# Replacements in a nanobody against a glutaredoxin domain-containing protein

The target was a glutaredoxin domain-containing protein from a viral metagenome.

Target sequence: MEETFVKPEEKAYTIYSKSGCPNCIKVKNFLQEKKQSFRVIDCDDYLIEDKELFLNIIQQLANKSVKTFPMVFHNGKFVGGFEDTINHFDVLNAFSDTDF

Starting nanobody, numbered sequentially along the chain: QVQLVESGGGSVQAGGSLRLSCVASGDTSSINRVGWFRQAPGKEREGVAALKIGTGKTYYADSVKGRFTVSLDNAKNTVYLQMNSLKPEDTALYYCAAFNLVYEGSSNPYLDDYWGQGTQVTVSA

Computed backbone of the complex, before any changes:
Amino acid sequence: MEETFVKPEEKAYTIYSKSGCPNCIKVKNFLQEKKQSFRVIDCDDYLIEDKELFLNIIQQLANKSVKTFPMVFHNGKFVGGFEDTINHFDVLNAFSDTDF
Amino acid sequence: QVQLVESGGGSVQAGGSLRLSCVASGDTSSINRVGWFRQAPGKEREGVAALKIGTGKTYYADSVKGRFTVSLDNAKNTVYLQMNSLKPEDTALYYCAAFNLVYEGSSNPYLDDYWGQGTQVTVSA
Repeated sequence: MEETFVKPEEKAYTIYSKSGCPNCIKVKNFLQEKKQSFRVIDCDDYLIEDKELFLNIIQQLANKSVKTFPMVFHNGKFVGGFEDTINHFDVLNAFSDTDF
Repeated sequence: QVQLVESGGGSVQAGGSLRLSCVASGDTSSINRVGWFRQAPGKEREGVAALKIGTGKTYYADSVKGRFTVSLDNAKNTVYLQMNSLKPEDTALYYCAAFNLVYEGSSNPYLDDYWGQGTQVTVSA
């Protein structure tokens, strides 16, 4: 898993998603509606192979314990779940000019 | 971690004034901007006013320019929003936000953001 793990995009949102996750659907729809670049990583096979190793890899990437889907990153930095992604986008959208 | 607590919301008649306060606690050393957002029922949340720490540069939404003033008291770790000449359209849940927004070369920005719980402002005709 460690050598084959798909890492977050460096210049976009990345959504670590699983089956049966309503908030994973919500965050995909939100970013699509806002016309943001994002990649969805289907984690079902990671979870079947070794859930504990998967969570440890995510913890290292996020620099904190993360156990709840979706797990969203932006430009390689951990953002959080669905609500955290809304918050993050709203700041960026409000203050995207170069003078501020 | 940064914690933000808003206060000063309430009900007021059109033409009135309110002053919102937002007290920050925790490790604020990396925070380079503070500001206010609002969300009216059935609407998307919008930026209202913000202040760049260090330079003191301010931002205001067009709908509030000349009526609202954002300020910072560093000694108290407190951000204020003075709201004058209030209109019914200003009715919303007001959120304080503190954030670290960094642009590295030509790369996309990096953002860390922290939010308060919101304080309700209601302006009656």

Nothing was measured in the laboratory; every structure and every effect on binding was a computed prediction.

## Trial 1: leucine 51 to valine

Following replacement of leucine 51 with valine, the binder was predicted to bind much less tightly than the parent sequence, here the starting design. Leu51, in CDR2, had only grazed target Phe100, yet the variant could not be placed reliably on the target. So faint a contact did not explain the loss.

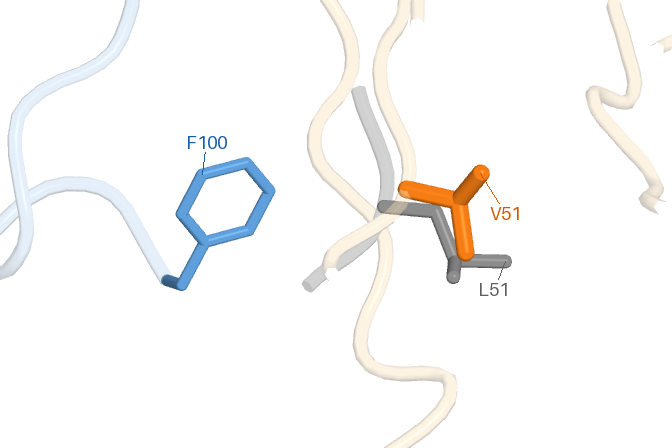
Leucine 51 to valine near target Phe100, with the old side chain gray, the new one orange and the target residue blue. Dashes in these pictures mark polar contacts in a single prediction; the text follows the consensus of the predictions, so the two can differ.

## Trial 2: alanine 50 to leucine

For alanine 50 to leucine, the prediction was greatly weakened binding. The small CDR2 alanine had rested against target Phe95 and Phe100. Leucine gave no dependable complex, perhaps because there was too little room beside those rings.

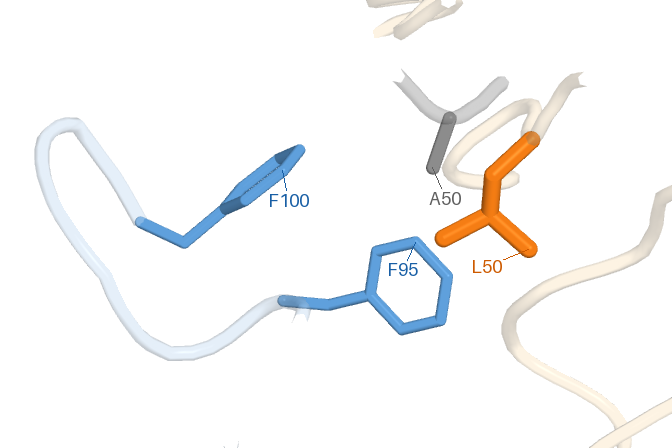
Alanine 50 to leucine, with target Phe95 and Phe100.

## Trial 3: alanine 50 to glycine, tyrosine 103 to lysine

Changing alanine 50 to glycine and tyrosine 103 to lysine was expected to weaken binding severely. Glycine removed the methyl group facing target Phe95 and Phe100, while lysine put a charge where the CDR3 tyrosine had brushed them. Either could have harmed this nonpolar patch, but the variant's placement was too uncertain to tell.

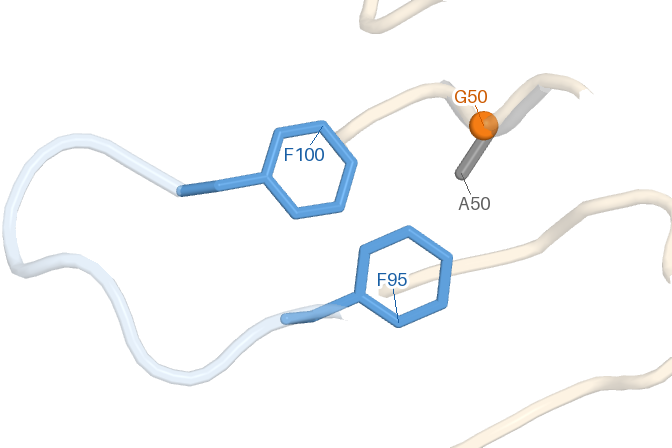
Alanine 50 to glycine, overlaid on the parent's pose, with target Phe95 and Phe100.

## Trial 4: leucine 51 to alanine, leucine 111 to arginine

With leucine 51 changed to alanine and leucine 111 to arginine, the binder was predicted to bind far less tightly. Leu51 had scarcely reached the target, whereas Leu111 in CDR3 had nestled against His88, Val91 and Leu92 on a target helix. A charge plausibly suited that largely hydrophobic surface poorly, but no reliable complex emerged, and changing position 51 had already been damaging alone.

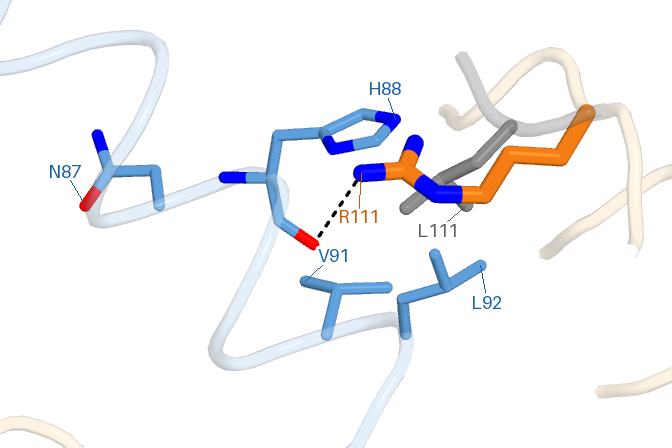
Leucine 111 to arginine, with target Asn87, His88, Val91 and Leu92.

## Trial 5: asparagine 108 to glutamine, proline 109 to glycine

The prediction for asparagine 108 to glutamine with proline 109 to glycine was much weaker binding. In CDR3, Asn108 had skimmed target Lys11 and Asn75, while Pro109 had leaned on target Leu92 and hydrogen-bonded through its backbone to Asn75. The variant found no convincing orientation. Losing proline's rigid ring may have loosened the loop, though that replacement was not isolated.

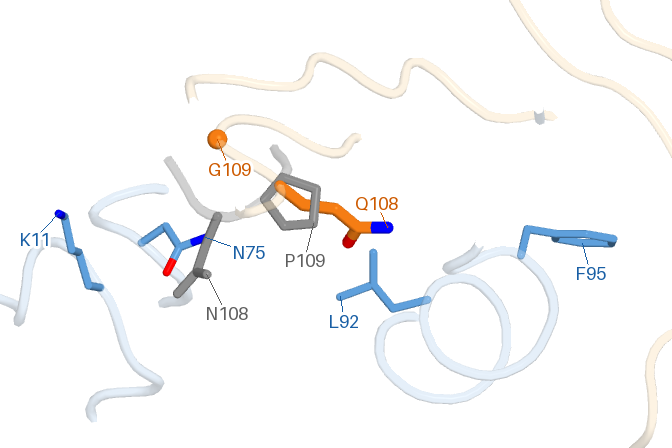
Asparagine 108 to glutamine and proline 109 to glycine, overlaid on the parent's pose, with target Lys11, Asn75, Leu92 and Phe95.

## Trial 6: leucine 51 to isoleucine, leucine 111 to aspartate

Changing leucine 51 to isoleucine and leucine 111 to aspartate was expected to weaken binding greatly. No trustworthy arrangement resulted. Burying a carboxylate against target Val91 and Leu92 would probably be costly, but isoleucine, branched near the backbone like the earlier valine, could also have been responsible.

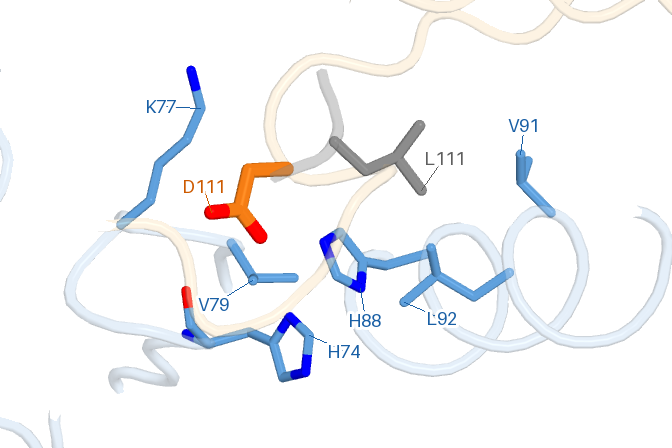
Leucine 111 to aspartate, overlaid on the parent's pose, with target residues including His88, Val91 and Leu92.

## Trial 7: arginine 33 to tyrosine

Following replacement of arginine 33 with tyrosine, the binder was predicted to bind more tightly, and this variant became the parent sequence. The CDR1 arginine had lain against target Phe100 and hydrogen-bonded to its backbone. Tyrosine kept only the packing, a role that suits an aromatic ring.

The binder also shifted: its Tyr103 took over the bond to the Phe100 backbone, and its Tyr59 reached target Asp97. Binder Ala50 and Lys52 left Phe100, and binder Phe99 left target Phe95. The benefit may therefore have come from the rearrangement as a whole.

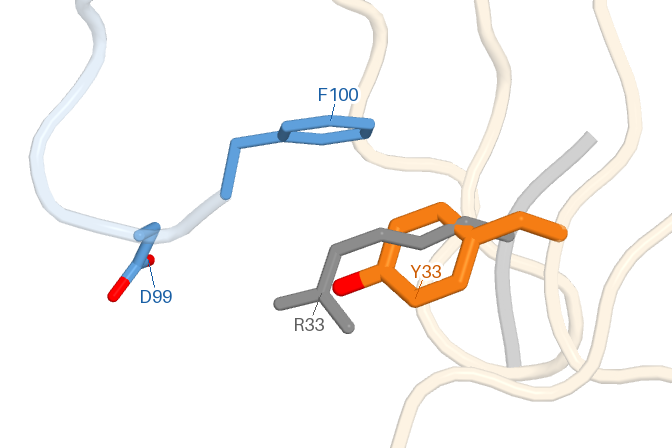
Arginine 33 to tyrosine, with target Asp99 and Phe100.

## Trial 8: tyrosine 33 to arginine, glycine 105 to serine

For tyrosine 33 to arginine with glycine 105 to serine, predicted binding weakened relative to the new parent sequence. Arginine recovered its bond to the backbone of target Phe100, and binder Ala50 again met that residue. Position 105 in CDR3 made no lasting contact in either form. The result agreed with a preference for Tyr33, although serine might have contributed.

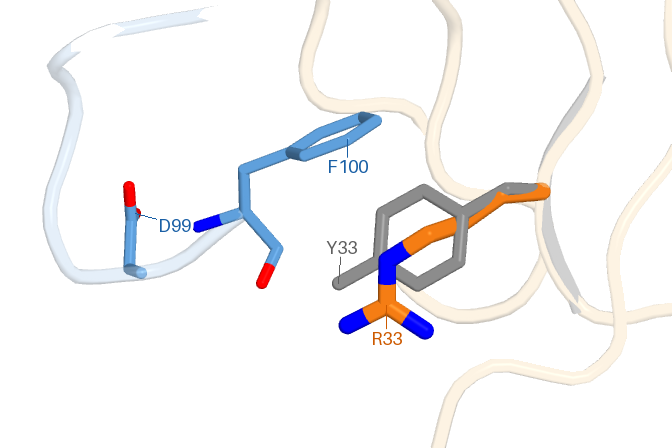
Tyrosine 33 to arginine, with target Asp99 and Phe100.

## Trial 9: phenylalanine 99 to tyrosine, aspartate 113 to phenylalanine

Changing phenylalanine 99 to tyrosine and aspartate 113 to phenylalanine, both in CDR3, was expected to weaken binding sharply. Position 99 kept target Val91 but lost Phe100. Phe113 pressed against target Asn87, His88 and Val91, which aspartate had only grazed, and binder Leu101 gained contact with that helix.

Meanwhile, binder Tyr103 lost its bond to Phe100 and binder Asn108 left target Asn75. Extra packing on the helix apparently could not make up for losses elsewhere.

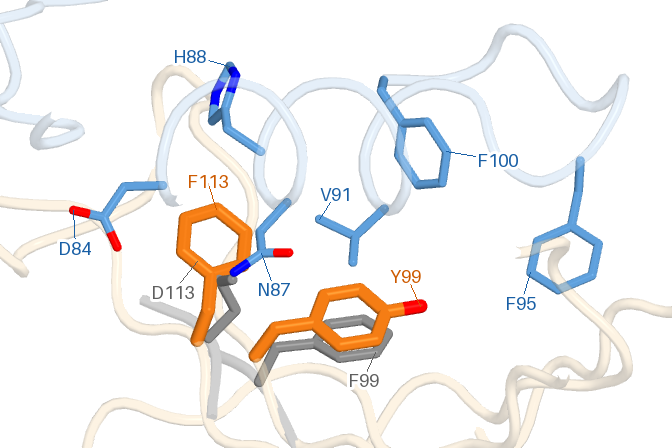
Aspartate 113 to phenylalanine and phenylalanine 99 to tyrosine, with target residues including Asn87, His88, Val91 and Phe100.

## Trial 10: tyrosine 59 to valine

With tyrosine 59 changed to valine, the binder was predicted to bind less tightly. This CDR2 ring had spanned Phe95, Asp97 and Phe100 in the target's tail; valine reached only the phenylalanines. Binder Lys57 lost its salt bridge to target Asp99, and binder Tyr103 its bond to Phe100. Binder Phe37, Ala50 and Lys52 gained packing, but the larger tyrosine seemingly held the tail in a more favorable position.

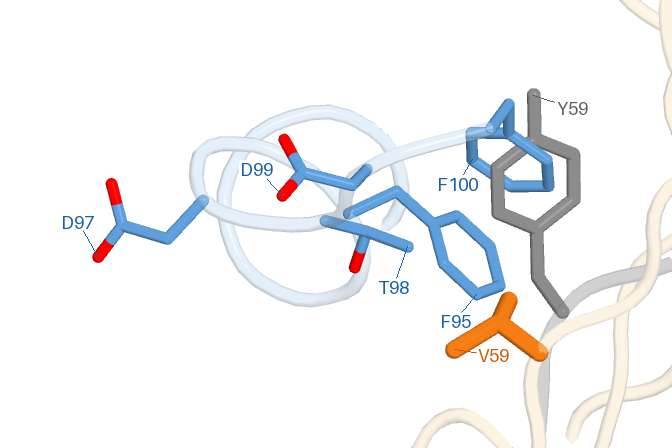
Tyrosine 59 to valine, with target Phe95, Asp97, Thr98, Asp99 and Phe100.

## Trial 11: tyrosine 103 to phenylalanine, asparagine 108 to leucine

The prediction for tyrosine 103 to phenylalanine with asparagine 108 to leucine was weaker binding. Without its hydroxyl, position 103 lost the hydrogen bond to the backbone of target Phe100. Leu108 lay against target Lys11 and Asn75 but lacked asparagine's hydrogen bond to Asn75. Both replacements removed a polar interaction, so either could have mattered.

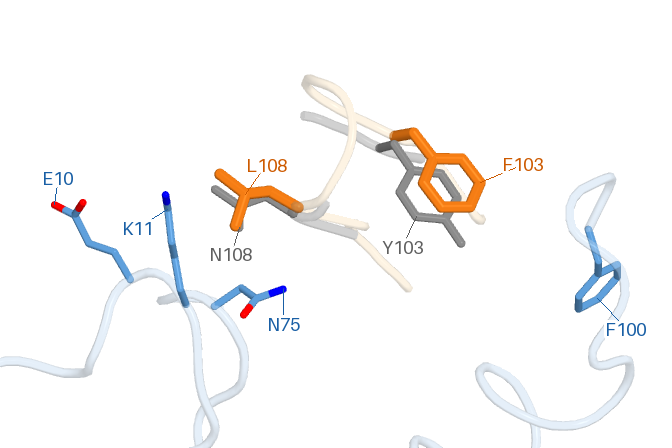
Asparagine 108 to leucine and tyrosine 103 to phenylalanine, with target Glu10, Lys11, Asn75 and Phe100.

## Trial 12: glutamate 104 to aspartate, serine 107 to glycine

Changing glutamate 104 to aspartate and serine 107 to glycine was expected to improve binding, and both joined Tyr33 in the parent sequence. Glu104 had formed a salt bridge with target Lys77, and Ser107 had brushed target Asn75. Neither new residue made a persistent contact.

Further along CDR3, Asp112 now paired with Lys77, the Pro109 backbone hydrogen-bonded to Asn75, and Tyr110 settled against Asn75 as Asn108 lost its packing there. The shorter acid, the flexible glycine or both may have let the loop sit better.

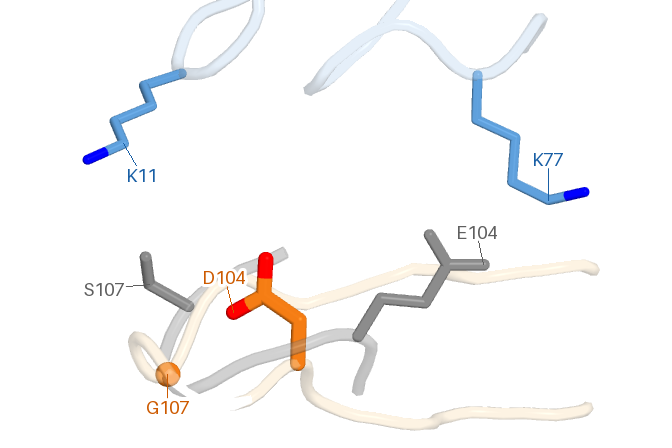
Serine 107 to glycine and glutamate 104 to aspartate, with target Lys11 and Lys77.

## Trial 13: aspartate 112 to threonine, aspartate 113 to asparagine

With aspartate 112 changed to threonine and aspartate 113 to asparagine, the binder was predicted to bind about as tightly as the parent sequence, which was retained. Thr112 gave up the salt bridge to target Lys77, binder Tyr110 left target Asn75, and position 113 still only skimmed the target helix. Those lost contacts therefore seemed dispensable, and unlikely to explain the preceding gain alone.

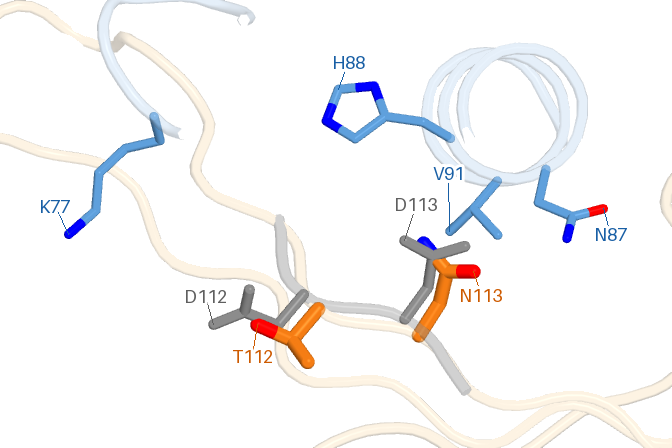
Aspartate 113 to asparagine and aspartate 112 to threonine, with target Lys77, Asn87, His88 and Val91.

## Trial 14: phenylalanine 99 to lysine, proline 109 to isoleucine

For phenylalanine 99 to lysine with proline 109 to isoleucine, predicted binding was far weaker. Phe99 had bridged target Val91 and Phe100, while Pro109 had engaged target Asn75 and Leu92. The variant could not be positioned with confidence. A charge among hydrophobic groups and a less constrained loop were both plausible causes.

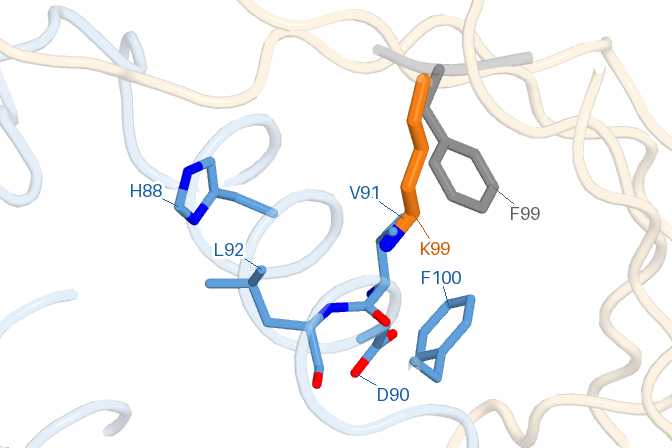
Phenylalanine 99 to lysine, overlaid on the parent's pose, with target His88, Asp90, Val91, Leu92 and Phe100.

## Trial 15: tyrosine 59 to asparagine, aspartate 113 to serine

Changing tyrosine 59 to asparagine and aspartate 113 to serine was expected to weaken binding greatly. Asn59 kept target Phe95 and Phe100 and hydrogen-bonded to the backbone of target Asp97, but lost tyrosine's packing against that residue and target Asp99. Ser113 remained peripheral. Binder Phe99, Leu101 and Tyr103 all lost interactions with Phe100, again suggesting that Tyr59 organized the tail, though serine's share was unknown.

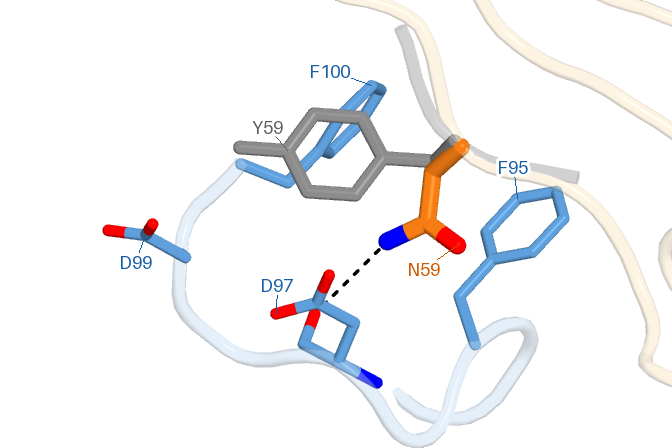
Tyrosine 59 to asparagine, with target Phe95, Asp97, Asp99 and Phe100.

## Trial 16: lysine 57 to aspartate, tyrosine 110 to methionine

With lysine 57 changed to aspartate and tyrosine 110 to methionine, the binder was predicted to bind less tightly. Reversing the CDR2 charge removed the salt bridge to target Asp99 and may have repelled it. Binder Tyr59 also left target Asp97, and binder Tyr103 lost its bond to target Phe100. Met110 kept target Asn75 and added Lys77, so the losses clustered at the tail, although neither replacement was tested alone.

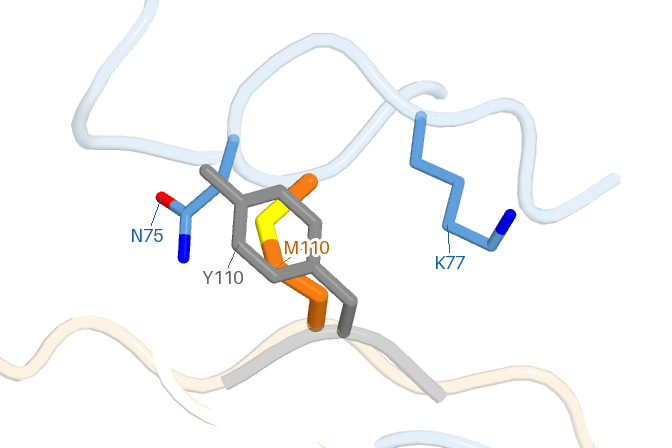
Tyrosine 110 to methionine, with target Asn75 and Lys77.

## The final design and what the target favored

The best design carried arginine 33 to tyrosine, glutamate 104 to aspartate and serine 107 to glycine. It was predicted to bind far better than the starting nanobody, with a confidently modelled interface.

Final sequence: QVQLVESGGGSVQAGGSLRLSCVASGDTSSINYVGWFRQAPGKEREGVAALKIGTGKTYYADSVKGRFTVSLDNAKNTVYLQMNSLKPEDTALYYCAAFNLVYDGSGNPYLDDYWGQGTQVTVSA

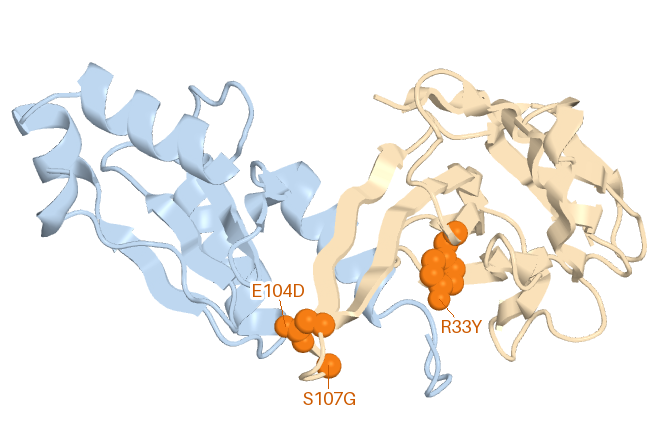
The final complex, with the target pale blue, the binder pale orange and the side chains that differ from the start as orange spheres.

At the target's tail, the predictions favored surrounding Phe95 and Phe100 with the binder's aromatic Tyr33, Tyr59 and Phe99 and its small Ala50. They also favored a hydroxyl on binder residue 103 for the Phe100 backbone and a positive charge at binder position 57 opposite target Asp99.

Along the target's helix, the favored design kept nonpolar Phe37, Pro109, Leu111 and Trp115 against the target's Val91 and Leu92 patch. Framework Glu44 and Arg45 paired with target Lys34 and Asp90, although these framework positions, like 37 and 115, were never varied. Shorter side chains were favored together at binder positions 104 and 107, while 112 and 113 tolerated neutral polar ones.

The predictions argued against changing binder Leu51, enlarging Ala50 or shrinking Tyr59. Less certainly, because the evidence came from paired replacements, they discouraged charges at binder positions 99 and 111, an acid at 57, and removal of Pro109 or the Tyr103 hydroxyl.